# Side-chain swaps in a minibinder against a PqqD family protein

The target is a PqqD family protein from unclassified Candidatus Omnitrophota.

Target sequence: MINPKQRLRVKPSIIYTELDNKEAVLLNFETKYFYRLNEAGVRIWQLLDGKKTIGEITDAIVDEYDVDKDKAFASVNRQIKKLIKEKMVEITA

Starting binder: QDELEVFIEVEKPKDEEAQEKMEKFKEKLKEAIKEMKKEFGLEEIDDLDEIFERIRSAGGGSDAASAFMEFIEELIEEFAEYLRERRQ

Here is the predicted structure of the unmutated complex.
Amino acid sequence: MINPKQRLRVKPSIIYTELDNKEAVLLNFETKYFYRLNEAGVRIWQLLDGKKTIGEITDAIVDEYDVDKDKAFASVNRQIKKLIKEKMVEITA
Amino acid sequence: QDELEVFIEVEKPKDEEAQEKMEKFKEKLKEAIKEMKKEFGLEEIDDLDEIFERIRSAGGGSDAASAFMEFIEELIEEFAEYLRERRQ
Repeated sequence: MINPKQRLRVKPSIIYTELDNKEAVLLNFETKYFYRLNEAGVRIWQLLDGKKTIGEITDAIVDEYDVDKDKAFASVNRQIKKLIKEKMVEITA
Repeated sequence: QDELEVFIEVEKPKDEEAQEKMEKFKEKLKEAIKEMKKEFGLEEIDDLDEIFERIRSAGGGSDAASAFMEFIEELIEEFAEYLRERRQ
């Protein structure tokens, strides 16, 4: 489980490119893997600005998508764990 | 009030043709980085995060850095669209 008080930012070597359908593609230049994000995944990615905690990102998702907070946290946490595992984000504080 | 569906999935080539294009694309990326390192005098830096940090920091004041990032983003978008169309 990720510490919800941690702040994270996307790594500079990750290239983000939007697609026509509100989805996006990420390229990790270090590993050269491509990843596809759906609309909600894109929004979480955009909120990884090095200033927000995981908890604050969750609150933003709850407000924007009008979803249950516990479920929003689970989804945010799951995506961030994946991003850390794939070396696409780093802890800033 | 259903669970928010959040999706991140690695794009995997479905066949040998897609795999070959993926490998050629990866080679283009390696060459592009090598050329950019020469352009900005970064040949001794191996950390890709540091290289991109310097390129992005120069972007607003450097036409070459901005053009490089645009080229890479366009190349990625074109290749990602190729992979999406073949998922059908």

All structures and binding effects here are computed, not measured, and may be mistaken.

## The binder's helical face

The first step swaps Arg56→Phe and Met69→Tyr in the binder's second and third helices, and the calculation disfavors the pair. Arg56 originally hydrogen-bonds to the backbone of target Pro12, which a phenyl ring cannot do, while Met69 only grazes target Ile15. The variant cannot be placed reliably on the target, so neither swap can be singled out. The starting design remains the baseline, the best so far.

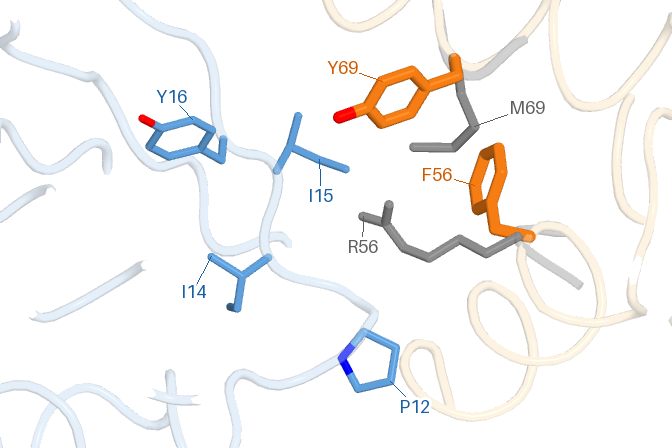
Arg56→Phe and Met69→Tyr near target Pro12 and Ile15, with old side chains gray, new ones orange and target residues blue. In every panel, a dashed line is a polar contact in that particular model; only those that persist from model to model count as bonds in the text.

Glu73→Ser, in the third helix, leaves predicted binding essentially unchanged. The glutamate just brushes target Ile15 and Thr17, and serine makes no lasting contact, so there seems little to lose. The baseline stays.

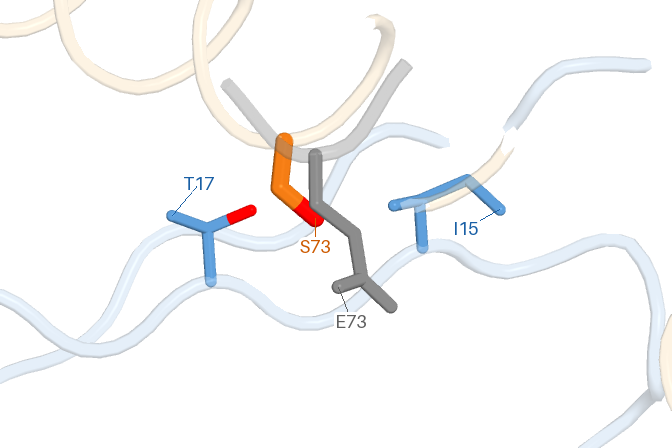
Glu73→Ser beside target Ile15 and Thr17.

With Asp49→Asn in the second helix, predicted affinity is lower. The aspartate lies against a target loop, forming a salt bridge with Lys11, packing on Pro12 and hydrogen-bonding to Ser13. Asparagine keeps the shape without the charge, which may matter in this design, but its pose is too uncertain to show which contacts survive.

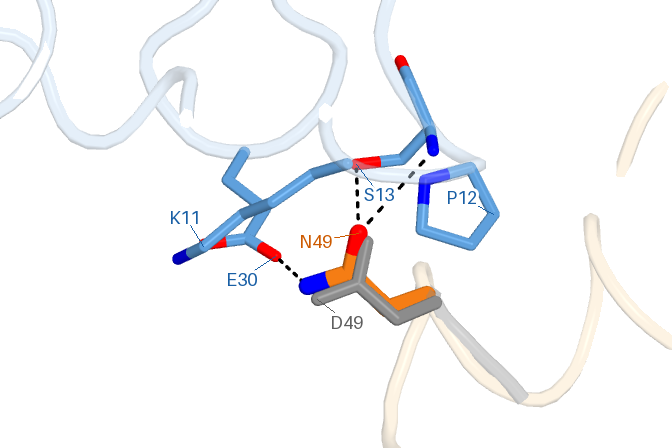
Asp49→Asn at target Lys11, Pro12 and Ser13.

Combining Leu29→Ile, Asp49→Glu and Ile76→Val also reduces predicted binding. In the baseline, Leu29 rests on target Leu27 and Phe29, and Ile76 on target Ile15, Leu27 and Phe34. The swaps reshape this hydrophobic packing while lengthening the acid beside target Lys11. No dependable pose emerges, and the cause remains unresolved.

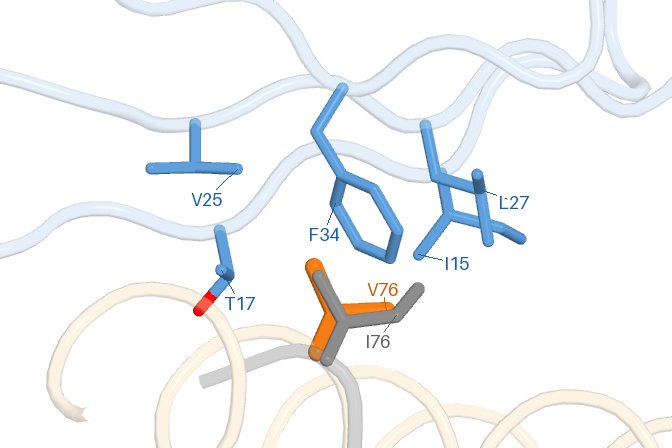
Ile76→Val among target Ile15, Leu27 and Phe34.

Arg84→Leu, near the end of the third helix, makes no appreciable difference to predicted affinity. The arginine scarcely reaches target Asn21, whereas leucine packs on target Arg36. Elsewhere, binder Leu29 and Lys30 lose contacts, possibly offsetting that gain. The swap is not kept.

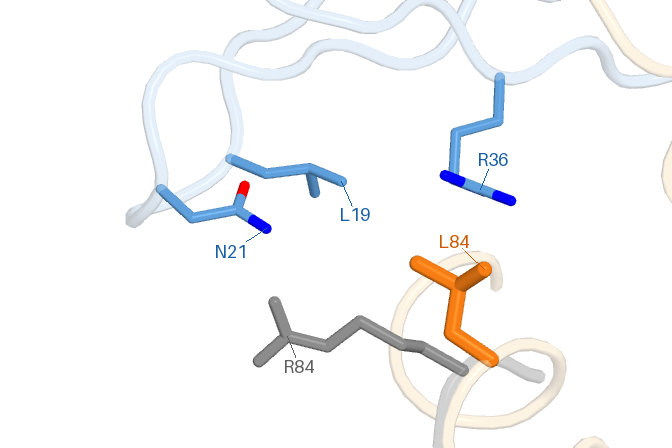
Arg84→Leu near target Asn21 and Arg36.

## The N-terminal segment and neighboring helices

Glu11→Leu, just beyond the binder's strand, is favored by the calculation. Both residues form a backbone hydrogen bond with target Phe34 and pack on Phe34 and Arg36. Leucine gives up the salt bridge to Arg36 and also touches target Tyr35. A nonpolar side chain plausibly suits the aromatic ring and the hydrocarbon stem of arginine better than a charge does. Leu11 enters the baseline.

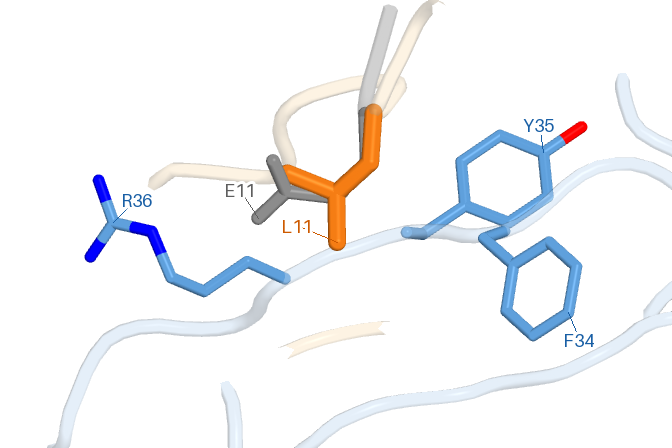
Glu11→Leu against target Phe34, Tyr35 and Arg36.

After Val6→Glu in the N-terminal loop, predicted binding is about the same. Valine packs on target Ala40, Ile44 and Gln79. Glutamate retains Gln79, forms a salt bridge with target Arg78 and bonds through its backbone to target Asn38. Neighboring contacts rearrange too, apparently trading hydrophobic packing for polar interactions of similar worth. Val6 stays.

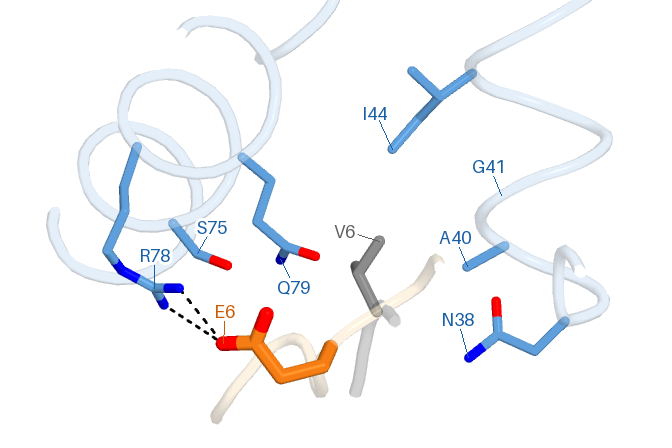
Val6→Glu amid target Ala40, Ile44, Arg78 and Gln79.

Lys26→Ser, in the first helix, makes the design less likely to bind, by the model. Lysine packs against target Lys32, while serine has no persistent partner, and binder Leu29, Leu48 and Arg56 each lose a contact. The position probably needs a long side chain to reach the target.

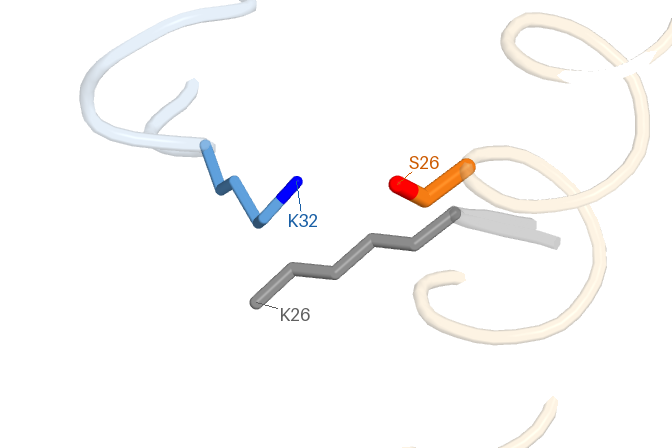
Lys26→Ser opposite target Lys32.

The calculation disfavors Gln1→Trp together with Glu73→Thr. At the N-terminus, tryptophan packs on target Val67, where glutamine only skimmed target Asp68 and Lys71. Threonine settles on target Thr17, which glutamate touched lightly. These closer contacts do not explain the decline.

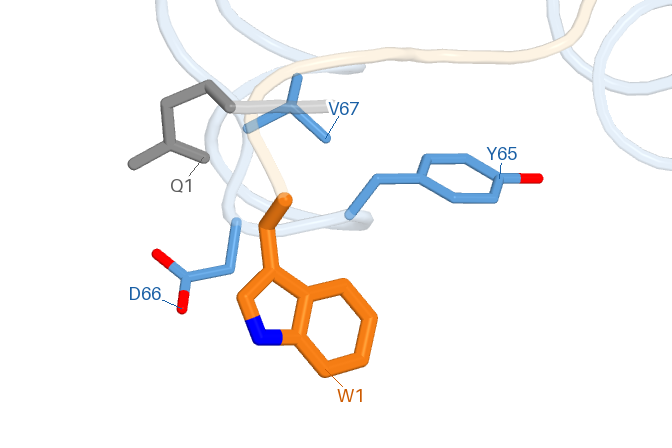
Gln1→Trp near target Tyr65, Asp66 and Val67, with the old binder laid onto the new pose.

Predicted affinity is lower for Glu9→Trp with Phe79→Met. In the strand, Trp9 preserves the backbone hydrogen bond to target Arg36 but replaces a salt bridge with packing, and binder Phe7 loses its contact with that arginine. In the third helix, Met79 still meets target Phe34, though without an aromatic ring. Either the lost charge or the lost ring could be responsible.

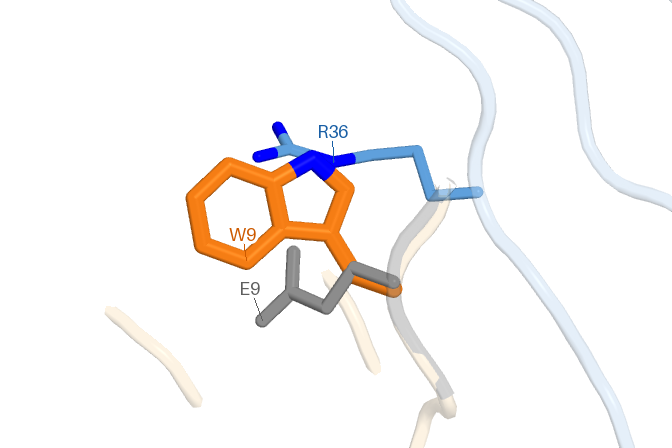
Glu9→Trp beside target Arg36.

## Helices against the target's strands and loops

Phe52→Val, in the second helix, reduces predicted binding. Phenylalanine spans target Pro12, Ser13, Ile15 and Phe29, and valine reaches all of these except Ile15. Because this swap is made alone, it suggests that the largely hydrophobic patch needs a bulky side chain to cover it.

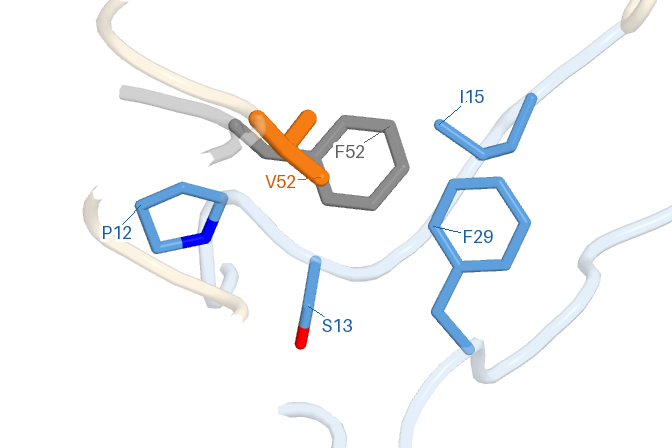
Phe52→Val facing target Pro12, Ser13, Ile15 and Phe29.

Lys30→Arg and Arg84→Tyr together leave predicted affinity about level. Position 30 loses its packing on target Lys32. Tyr84 removes a positive charge near target Arg36, but gives up packing on target Leu19 and only brushes target Asn21. The effects may be small or may cancel, and the baseline is retained.

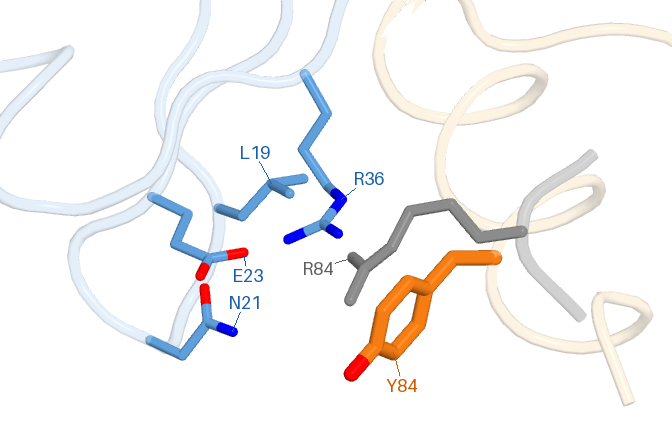
Arg84→Tyr near target Leu19, Asn21 and Arg36.

The next step combines Ile8→Asn, Ile76→Thr and Phe79→His, and predicted affinity is far lower. In the strand, Ile8 packs on target Tyr35, Leu37, Gln79 and Lys82; asparagine hydrogen-bonds to Lys82 but loses Tyr35 and Gln79. Thr76 and His79 still touch target Phe34, and Thr76 keeps target Ile15 and Leu27. All three swaps put polar groups against nonpolar surface, where shedding water is probably costly, although their separate shares are unknown.

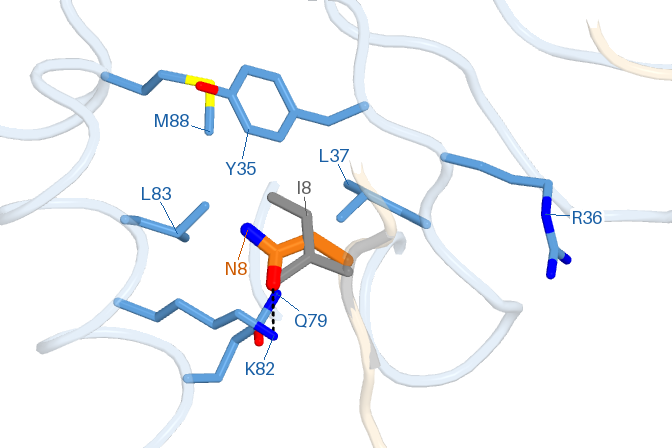
Ile8→Asn among target Tyr35, Leu37, Gln79 and Lys82.

Phe25→Lys, Leu48→Ile and Arg56→Lys are strongly disfavored by the calculation. Position 25, in the first helix, loses its packing on target Phe34, as does the unchanged binder Ile76. Ile48 shifts from target Phe29 toward Ser13, and Lys56 keeps the hydrogen bond to the backbone of target Pro12 but not that of Ile14. Uncovering the target's aromatic rings is a plausible cause, though no swap is isolated.

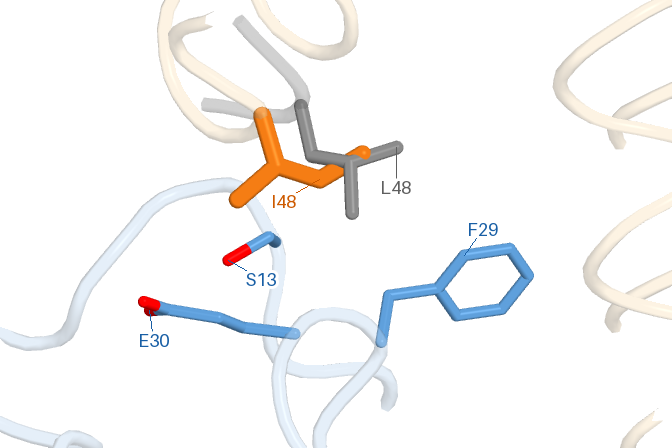
Leu48→Ile near target Ser13, Phe29 and Glu30.

Glu77→Lys, in the third helix, improves predicted binding. Glutamate makes only glancing contact with target Thr17, Glu18 and Leu19, whereas lysine packs on Thr17 and Leu19. Its longer hydrocarbon stem may supply that packing, and a positive charge should suit the nearby target acids Glu18 and Asp20. Lys77 joins Leu11 in the baseline.

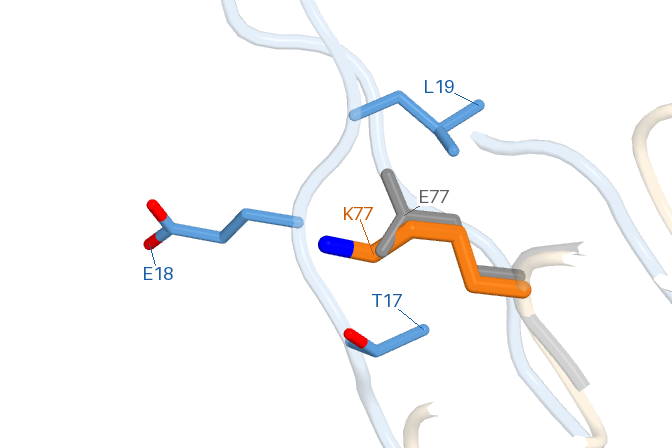
Glu77→Lys along target Thr17, Glu18 and Leu19.

## The target strand from Lys32 to Leu37

With Phe7→Ala, Leu11→Glu and Phe25→Val, the design is less likely to bind, by the model. Ala7 keeps the backbone bonds to target Asn38 but no longer packs on Arg36, and Val25 hardly reaches target Phe34. Glu11 restores its salt bridge to target Arg36 while reversing a previously favored swap. That reversal probably contributes, perhaps along with the loss of the rings.

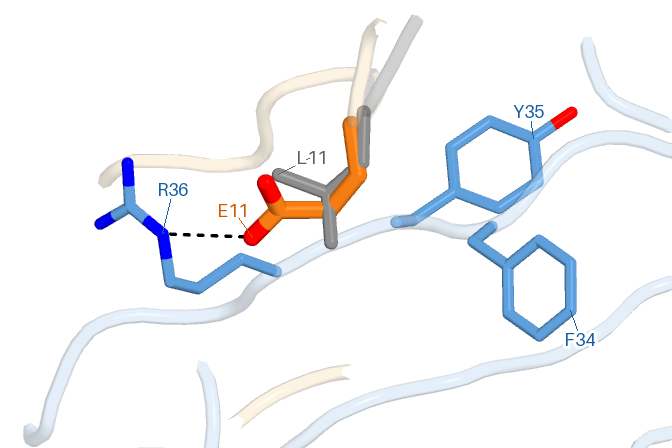
Leu11→Glu against target Phe34, Tyr35 and Arg36.

Predicted affinity is higher with Phe7→Glu, Val10→Arg and Lys26→Met. Glu7 exchanges packing on target Arg36 for a salt bridge and keeps the backbone bonds to Asn38. Arg10 adds target Tyr33 to valine's contact with Tyr35. Met26, long and uncharged, extends beyond target Lys32 to Leu27, Phe29 and Phe34. Each looks complementary, but the gain belongs to the group, and all three are carried forward.

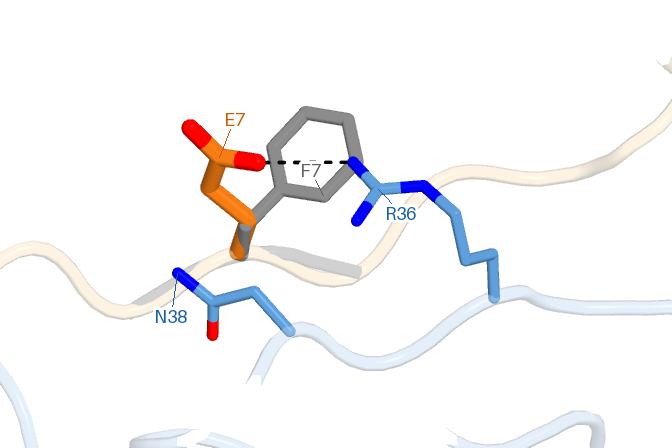
Phe7→Glu beside target Arg36 and Asn38.

Met22→His with Glu73→Lys is favored by the calculation. In the first helix, histidine preserves methionine's packing on target Phe34, and also packs on target Lys32 and hydrogen-bonds to its backbone. Lys73 rests on target Thr17 as glutamate did, though its charge may better suit the acids nearby. Their contributions cannot be separated, and both enter the baseline.

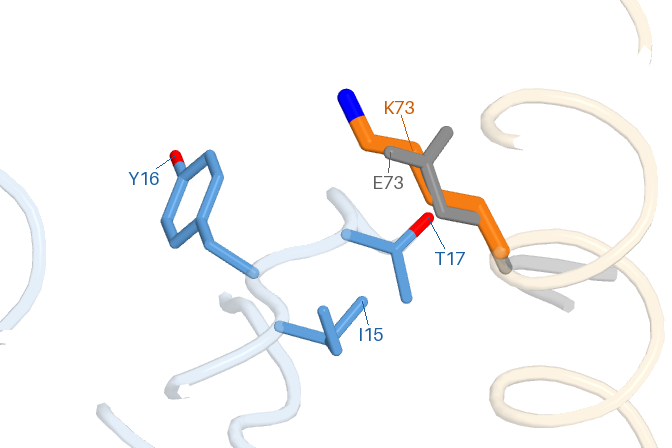
Glu73→Lys near target Ile15, Tyr16 and Thr17.

Ile8→Met, Asp49→Asn and Phe71→Tyr leave predicted binding essentially unchanged. Met8 keeps target Tyr35, Leu37 and Lys82 and adds Leu83 and Met88. Asn49 loses the salt bridge to target Lys11 but retains its hydrogen bonds to Ser13, while position 71 has no stable target contact in either form. Asn49 was disfavored alone, so the extra packing or the revised baseline may compensate here. None of these swaps is kept.

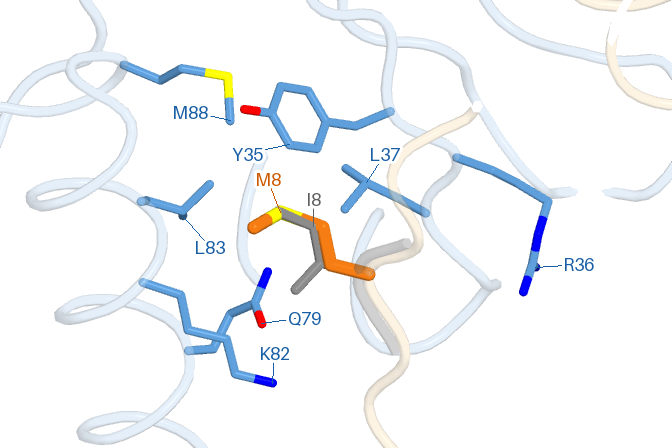
Ile8→Met among target Tyr35, Leu37, Leu83 and Met88.

## The interface as a whole

The best design carries Phe7→Glu, Val10→Arg, Glu11→Leu, Met22→His, Lys26→Met, Glu73→Lys and Glu77→Lys. Its interface is confidently modelled, and its predicted affinity is far higher than the starting design's.

Final binder: QDELEVEIERLKPKDEEAQEKHEKFMEKLKEAIKEMKKEFGLEEIDDLDEIFERIRSAGGGSDAASAFMEFIKELIKEFAEYLRERRQ

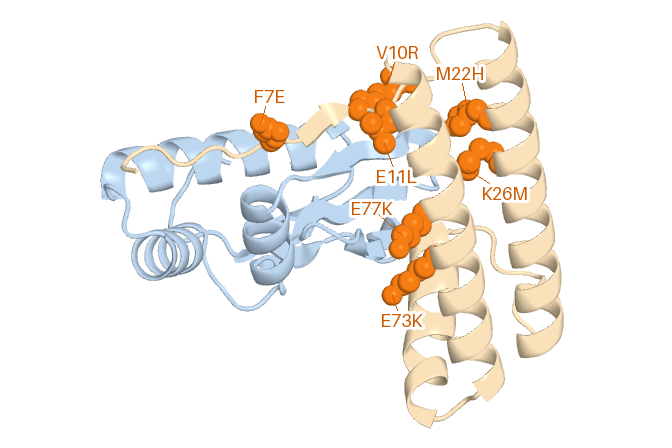
The final complex, with the target pale blue, the binder pale orange and side chains that differ from the start as orange spheres.

The predictions favor a binder whose backbone at positions 7, 9 and 11 pairs with target Asn38, Arg36 and Phe34, and whose helices cover the adjoining hydrophobic surface. The clearest preferences, from single swaps, are for leucine at 11, a bulky hydrophobic residue at 52, a long side chain at 26 and lysine at 77, which in the final model forms a salt bridge with target Asp20.

Grouped swaps give weaker support for nonpolar residues at binder positions 8 and 76, aromatics at 25 and 79, and acids at 7 and 9 beside target Arg36. The same holds for Arg10 against the target's tyrosines, and for His22 and Arg56 as hydrogen-bond partners of its backbone. Aspartate is the safer choice at 49, although its salt bridge can be spared in some settings, and positions 6 and 84 tolerate the alternatives tried. Above all, the predictions argue against shortening the side chains at 26 and 52, and against placing polar groups on the hydrophobic surfaces around target Phe34 and Leu37.